# Mutating a minibinder against a Marinicella RimI-like enzyme

The target was the ribosomal protein S18 acetylase RimI-like enzyme from Marinicella.

Target sequence: MNKMKLNDAIPMQLMPCTHQDLIGVFRWFNSEKAVFYWAGPGITYPLQIKRFKTDSKFEKSHSYVLKQGRQLLAFGQIYNRLDHCHLGRLVVSPSFRGQGVGRHLVAALLDEGQRQLGLSDGSLFVLRDNKVAMNLYQKMGFVQAEYPETIPLENCLYLRRTEKPD

Starting binder: GIEDMTQEEKLERLEELLRIIDFLNDAPSGGGGASYADSEAADKIFRKIRKMYRKARSEVAELIKDNEEFREIAERY

Predicted structure:
């Protein structure tokens, strides 16, 4: 797998995910487990566009890609969960990992949640053992919060971030 | 068994299962992607969530198979 470098002269831009973008995103996955940790257990491997759109309710989703020029960097979704801009199905292109793309994706999605959903605060689920993700979210001001129902998975944390950390 | 449940009890169970399914669909998706998927910790969690998800989906299928109202509720999730 060849790593690519970000071009500091070109801004990163979050855009609604098109059909063509989704084809590109699918190329990032080569296993059932990889798809599972991106999209959840309700999405089948191998990925097929028509089935994915049906199973994920893509037409009703708020799905975005982060791009630099024509380069597809990352994908993510937002939706309203408990009056928070909840982030899910987050993934960074394997070609651009380790360059801060994940932080830019999360920040851009939170901004989009304010614009599109009127939600100033963010939330997400993360697995405790996912140290890379945990470190990122902690640095971005996410903190563990109570979830109103029993979470049936002990190693899953619910994190929230207010728009103005101290 | 399901045969011993009232319609109210069946509806409550259906809604509980649908909330569990909604949670399990979202729980693994909050970060890491393919990089985390290769870890030993991920193998254990993957198997656990799949088992929980499959069991919940199977119970929903049983509750809705002869109940159109329940099927409509499940489809909204």
């Amino acid at each position: 797998m060849n790593k690519m470098k970000l071009n500091d002269a070109i801004p990163m831009q979050l855009m609604p995910c098109t059909h063509q973008d989704l084809i590109g995103v699918f190329r990032w996955f080569n296993s059932e487990k990889a798809v599972f940790y991106w999209a959840g257990p309700g999405i089948t491997y191998p990925l097929q566009i028509k089935r994915f759109k049906t199973d994920s309710k893509f037409e009703k989703s708020h799905s975005y890609v982060l791009k630099q020029g024509r380069q597809l960097l990352a994908f993510g979704q937002i939706y309203n969960r408990l009056d928070h801009c909840h982030l899910g199905r987050l993934v960074v292109s394997p070609s651009f990992r380790g360059q801060g793309v994940g932080r830019h994706l999360v920040a851009a999605l939170l901004d989009e949640g304010q614009r599109q959903l009127g939600l100033s605060d963010g939330s997400l689920f993360v697995l405790r053992d996912n140290k890379v993700a945990m470190n990122l979210y902690q640095k971005m001001g996410f903190v563990q919060a109570e979830y109103p129902e029993t979470i049936p998975l002990e190693n899953c944390l619910y994190l929230r971030r207010t728009e103005k950390p101290d | 068994g399901i045969e011993d449940m009232t319609q109210e009890e069946k509806l409550e169970r259906l809604e509980e299962l649908l909330r569990i399914i909604d949670f399990l669909n979202d729980a693994p998706s909050g970060g890491g992607g393919a990089s985390y998927a290769d870890s030993e910790a991920a193998d254990k969690i993957f198997r656990k969530i799949r088992k929980m998800y499959r069991k919940a989906r199977s119970e929903v299928a049983e509750l809705i198979k002869d109940n159109e109202e329940f099927r409509e509720i499940a489809e909204r999730y």

All structures and binding effects were computed rather than measured, so they may be mistaken.

## S29D/A34I/A41K

Binder loop residue Ser29 hydrogen-bonded to the backbone of target Arg89 and Leu90, while Ala34 (loop) and Ala41 (helix 2) hardly reached the target. Predicted binding was weaker for this mutant. Asp29 bonded to target Asn130 instead, Ile34 packed against Leu90, Val92 and Leu136, and Lys41 found no stable partner. The new contacts may not have repaid the loss of the Ser29 bonds.

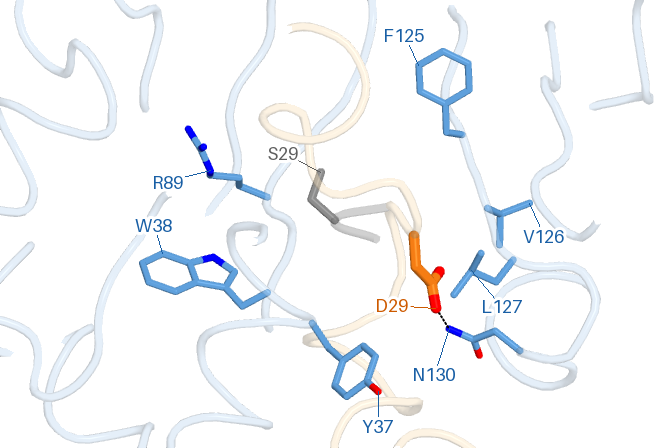
S29D near target Arg89, Leu127 and Asn130, with the old side chain gray, the new one orange and target residues blue. The close-ups each come from a single predicted structure, whose polar contacts are dashed; the text counts only contacts that most of the models share.

## D22Y/F23L/L24Q/A37L

In binder helix 1, Asp22 formed a salt bridge with target Arg81, Phe23 lay against Phe125, Ile151, Pro152, Leu153 and Cys156, and Leu24 grazed Pro41. Loop residue Ala37 bonded to target Lys33. The combination was predicted to be deleterious. Gln24 and Leu37 added packing, but Leu23 reached fewer residues and neutral Tyr22 gave up the salt bridge, a plausible cost.

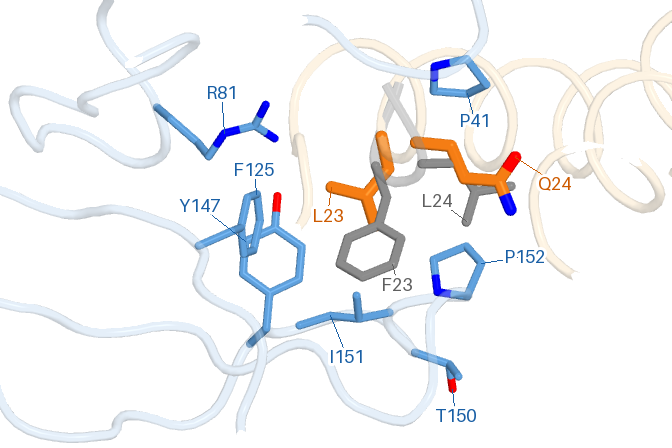
F23L and L24Q with target Pro41, Phe125 and Pro152.

## A42G

Ala42, in binder helix 2, packed against target Tyr37 and bonded to it through its backbone. With glycine here, predicted binding was stronger, and the mutant became the parent sequence. Only the hydrogen bond remained. No contact was gained, but removing the methyl may have eased a tight fit against the ring.

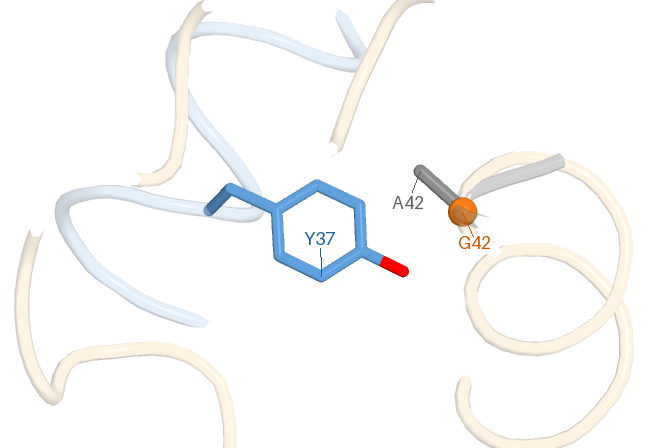
A42G beside target Tyr37.

## A27L/P28A/F46M/Y53L

Binder Ala27, ending helix 1, skimmed target Phe125, Leu127, Leu153 and Cys156. Loop residue Pro28 and helix 2 residue Phe46 both touched target Phe36 and Tyr37, and Tyr53 covered Pro41 and Gly42. Predicted binding fell sharply. Leu27 gained no firm packing, Ala28 shifted to target Arg89, and Met46 and Leu53 each touched less. Losing a rigid proline and two aromatic rings could have loosened the fit.

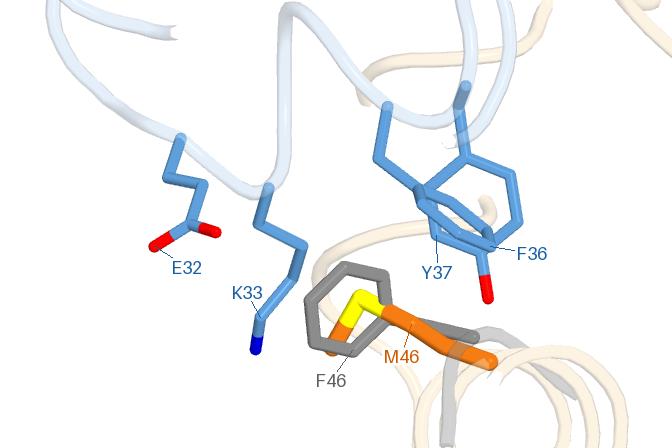
F46M with target Glu32, Lys33, Phe36 and Tyr37.

## K10R/S29V/Y77H

Binder Lys10, in helix 1, had no lasting contact, Ser29 held the target's Arg89 loop, and terminal Tyr77 made a backbone bond to Lys57. These mutations were predicted to be strongly deleterious. Arg10 remained unengaged, His77 lost its bond, and Val29 lost every hydrogen bond that serine had made. Valine's lack of a hydroxyl was a likely contributor.

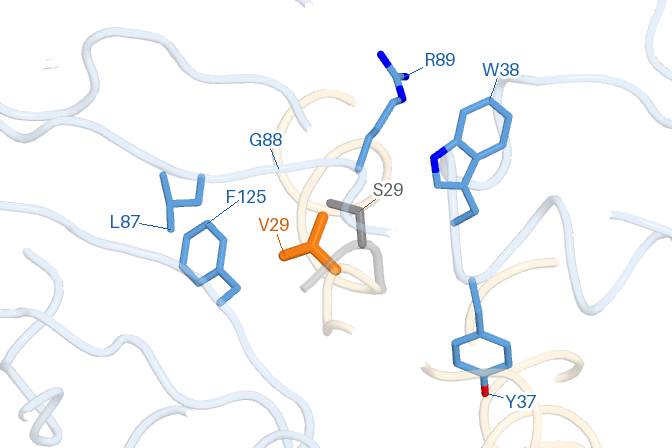
S29V with target Tyr37, Arg89 and Phe125.

## K48P

Lys48, in binder helix 2, rested on target Leu153. Proline gave weaker predicted binding. It made no steady contact, and binder Ile45 slipped off target Asn155. Proline lacks the amide hydrogen a helix needs, so it probably distorted this segment.

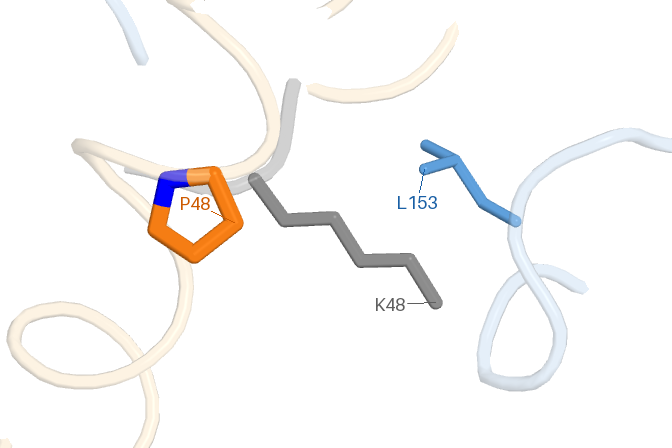
K48P beside target Leu153.

## G30V

The backbone of binder loop residue Gly30 bonded to target Tyr137. Predicted binding was much weaker with valine. That bond disappeared, as did those from binder Ser29 to target Arg89. In this parent sequence, the branched side chain apparently unseated the loop.

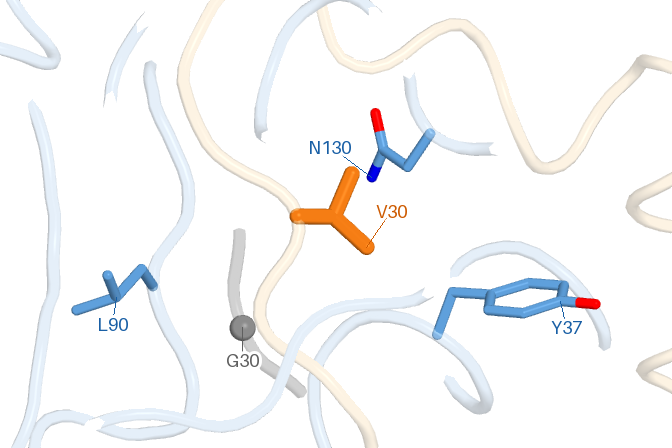
G30V with target Tyr37, Leu90 and Asn130, the old binder overlaid on the new pose.

## D22W/A27L/P28Y

Binder Asp22 paired with target Arg81, Ala27 sat lightly near Phe125 and Leu153, and Pro28 met Phe36 and Tyr37. Enlarging all three was predicted to be highly deleterious. Trp22 traded the salt bridge for packing, and Tyr28 only brushed its neighbors. Leu27 reached target Leu153 and Cys156, but binder Phe23 lost both, suggesting competition for space.

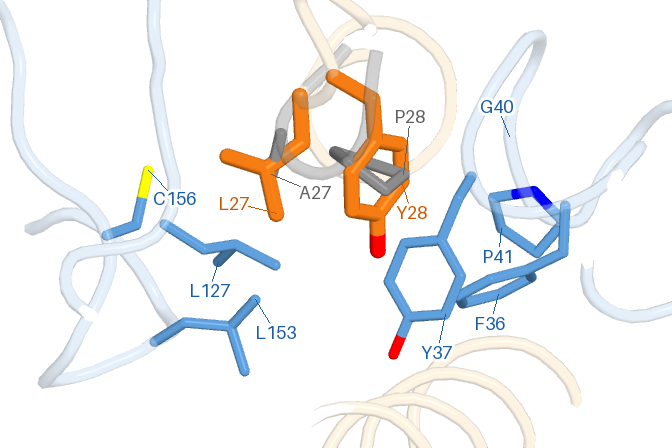
P28Y and A27L with target Phe36, Tyr37, Leu153 and Cys156.

## R19K/A27L/A34K/S35Q

In binder helix 1, Arg19 paired with target Glu149 and Ala27 made glancing contacts. In the loop, Ala34 grazed target Arg97 and Ser35 was free. The mutant showed far weaker predicted binding. Lys19 kept the salt bridge, and Lys34 and Gln35 added little. Leu27 packed against target Leu127, Leu153 and Cys156, yet binder Asp26, Pro28 and Ser29 each lost a contact, as though its bulk had displaced them.

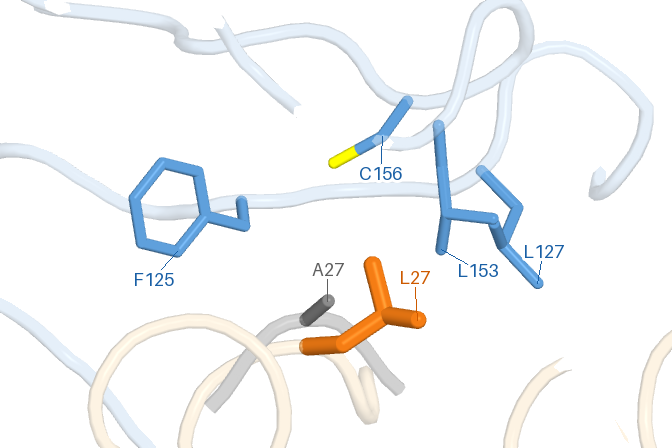
A27L among target Phe125, Leu127, Leu153 and Cys156.

## G42V

Binder Gly42 touched target Tyr37 through a backbone hydrogen bond. Valine was predicted to be deleterious. It packed against the tyrosine but lost the bond, and binder Ala37 lost its bond to target Lys33. Glycine had now outperformed both alanine and valine, implying little room for a side chain.

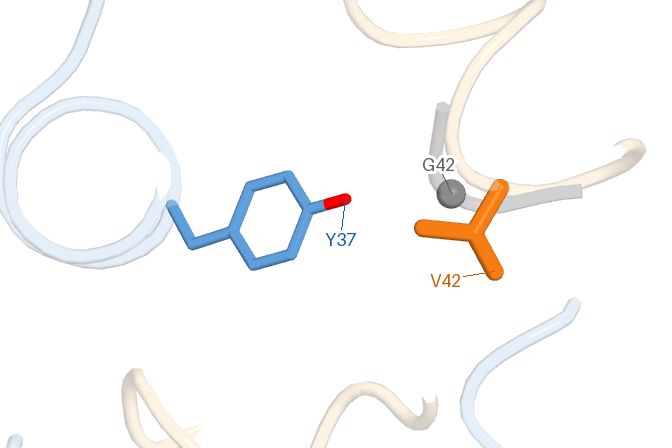
G42V beside target Tyr37.

## P28R/S29K/Y53F

Binder Pro28 lay against target Phe36 and Tyr37, Ser29 bonded to Arg89 and Leu90, and Tyr53 rested on Pro41 and Gly42. Predicted binding weakened greatly. Arg28 and Phe53 retained the old packing partners. Lys29 kept the bond to target Leu90 but lost those to Arg89 and placed a positive charge beside it, making repulsion a likely factor.

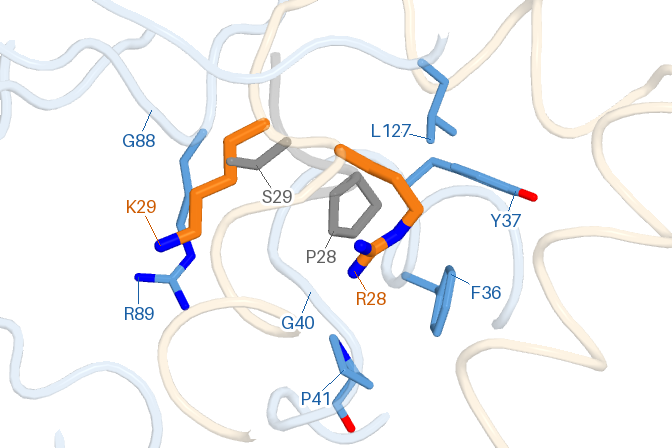
S29K and P28R with target Phe36, Tyr37 and Arg89.

## F46Y

Phe46, in binder helix 2, packed against target Glu32, Lys33, Phe36 and Tyr37. Tyrosine was predicted to be neutral, and the parent sequence stayed unchanged. Tyr46 kept most of the packing and hydrogen-bonded to target Glu32, while binder Ala37 lost its bond to Lys33. Gain and loss may have canceled.

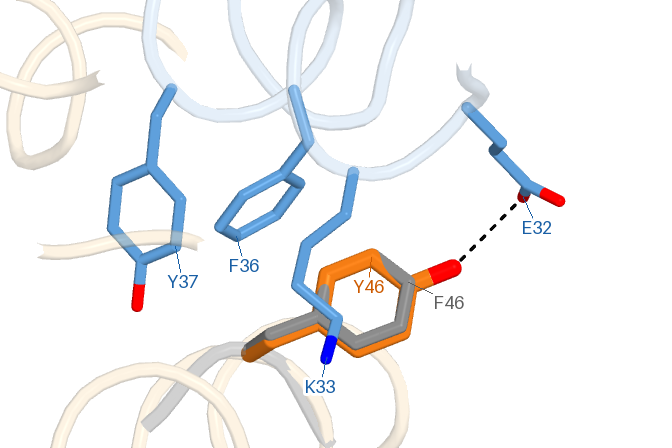
F46Y with target Glu32, Lys33, Phe36 and Tyr37.

## A27I/G31A/F46L

Binder Ala27 had only light contacts, loop residue Gly31 bonded to target Asn130, and Phe46 made a backbone bond to Tyr37 alongside its packing. Much weaker binding was predicted. Ile27 packed more closely, but Ala31 and Leu46 lost their hydrogen bonds, and binder Ser29 lost part of its hold on target Arg89. Crowding at position 27 was again plausible, though never tested alone.

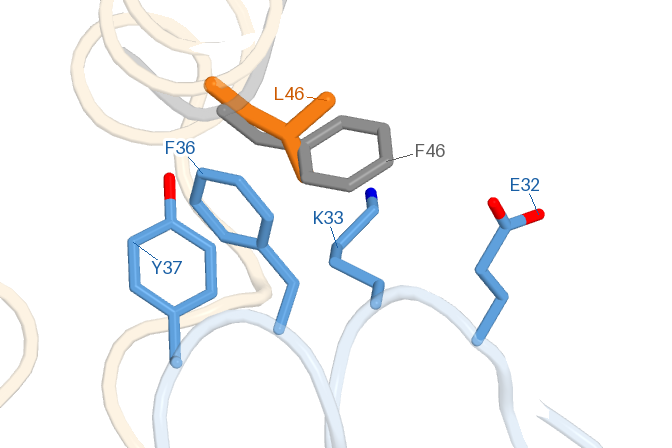
F46L with target Glu32, Lys33, Phe36 and Tyr37.

## F23V/I45T/F46Y/R50K

Binder Phe23 covered the hydrophobic patch around target Phe125 and Pro152. Along helix 2, Ile45 touched target Leu127 and Asn155, Phe46 lay against Phe36 and Tyr37, and Arg50 paired with Glu32. The set was predicted to be beneficial and was carried forward.

Thr45 hydrogen-bonded to target Asn155 and Tyr46 to Glu32, while Lys50 kept the salt bridge and added packing on Phe36. Val23 touched fewer residues, but binder Ile20 and Leu24 now reached target Pro152 and Leu153. Since F46Y alone had been neutral, the gain probably needed at least one of the other mutations.

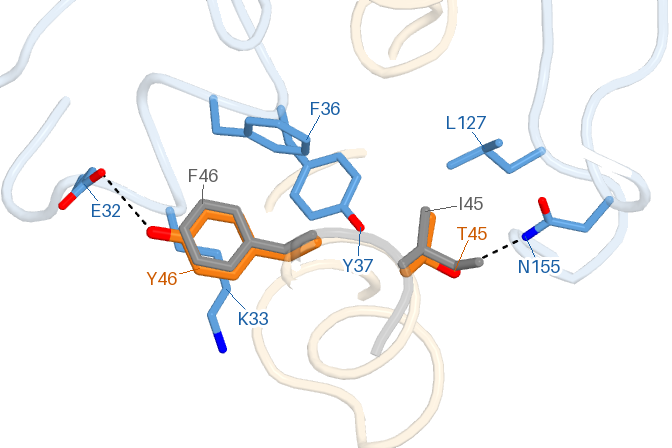
F46Y and I45T with target Glu32, Tyr37, Leu127 and Asn155.

## R19K/L24F/A41G

In binder helix 1, Arg19 paired with target Glu149 and Leu24 touched Leu153, while Ala41 in helix 2 grazed Asp129. Predicted binding was weaker than for the new parent sequence. Lys19 and Gly41 preserved the old contacts, and Phe24 added target Pro152. However, binder Asn25 and Asp26 lost bonds to target Gly42 and His86, perhaps because the larger ring nudged helix 1.

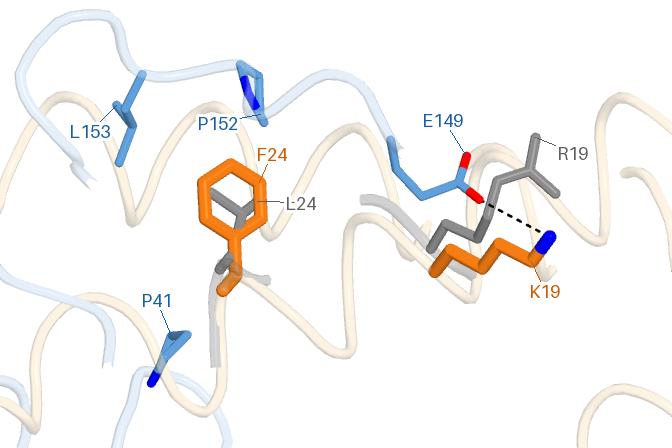
L24F and R19K with target Glu149, Pro152 and Leu153.

## S29T/G30V/G32L

In the binder loop, Ser29 bonded to target Arg89 and Leu90, Gly30 bonded to Tyr137, and Gly32 scarcely reached Asn130. Stronger binding was predicted, and all three mutations were kept.

Thr29 retained a hydroxyl and serine's hydrogen bonds while adding packing on target Trp38 and Ala39. Val30 kept the Tyr137 bond and packed against Leu90 and Val126. Leu32 lay against target Leu90, Val92 and Gly102, with a backbone bond to Val92, although binder Gly31 lost its bond to Asn130. G30V alone had been strongly deleterious in the earlier parent sequence, so its new neighbors may have held the loop in a shape that accommodated valine.

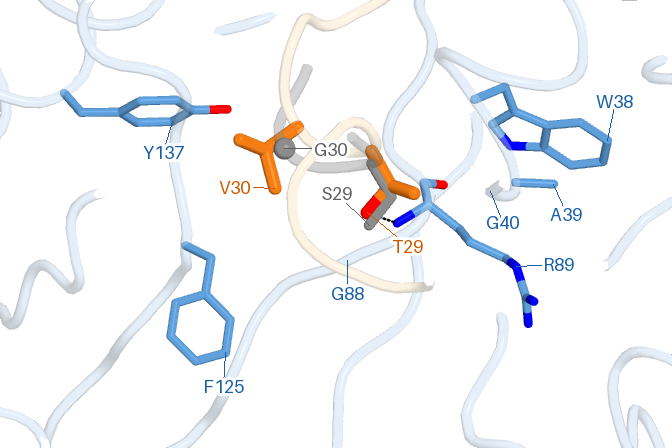
S29T and G30V with target Trp38, Ala39, Arg89 and Tyr137.

## The resulting design and what the target favored

The best design combined A42G, F23V/I45T/F46Y/R50K and S29T/G30V/G32L. Its predicted binding was far stronger than that of the starting binder, and its interface was modelled with confidence.

Final sequence: GIEDMTQEEKLERLEELLRIIDVLNDAPTVGLGASYADSEAGDKTYRKIKKMYRKARSEVAELIKDNEEFREIAERY

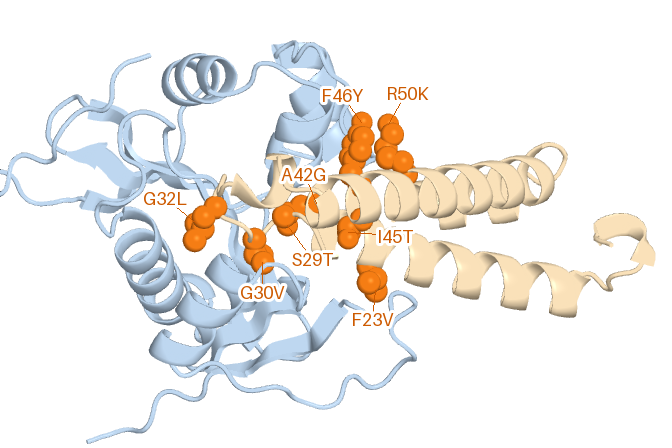
The final complex, with the target pale blue, the binder pale orange and mutated side chains as orange spheres.

The predictions favored a binder loop hydrogen-bonded to the target's Arg89–Val92 backbone. This involved a small hydroxyl-bearing residue at position 29, with Thr29, Val30 and Leu32 working as a set to add hydrophobic packing.

In helix 1, the favored designs kept acidic Asp22 and Asp26 against target Arg81, basic Arg19 against Glu149, and nonpolar residues at 23 and 24 on the Phe125/Pro152/Leu153 patch. Around target Phe36 and Tyr37, they had Pro28, glycine at 42 and an aromatic ring at 46. Thr45 offered a hydroxyl to target Asn155, Asp43 and Lys50 complemented the charges of Lys33 and Glu32, and Tyr53 covered Pro41.

The predictions argued against valine at 42, proline at 48 and Val30 on its own. They also disfavored bulk at 27, replacing Pro28, aromatics at 22, and charged residues or valine at 29, although these were seen only in combinations. Added packing tended to be unhelpful when it cost existing hydrogen bonds.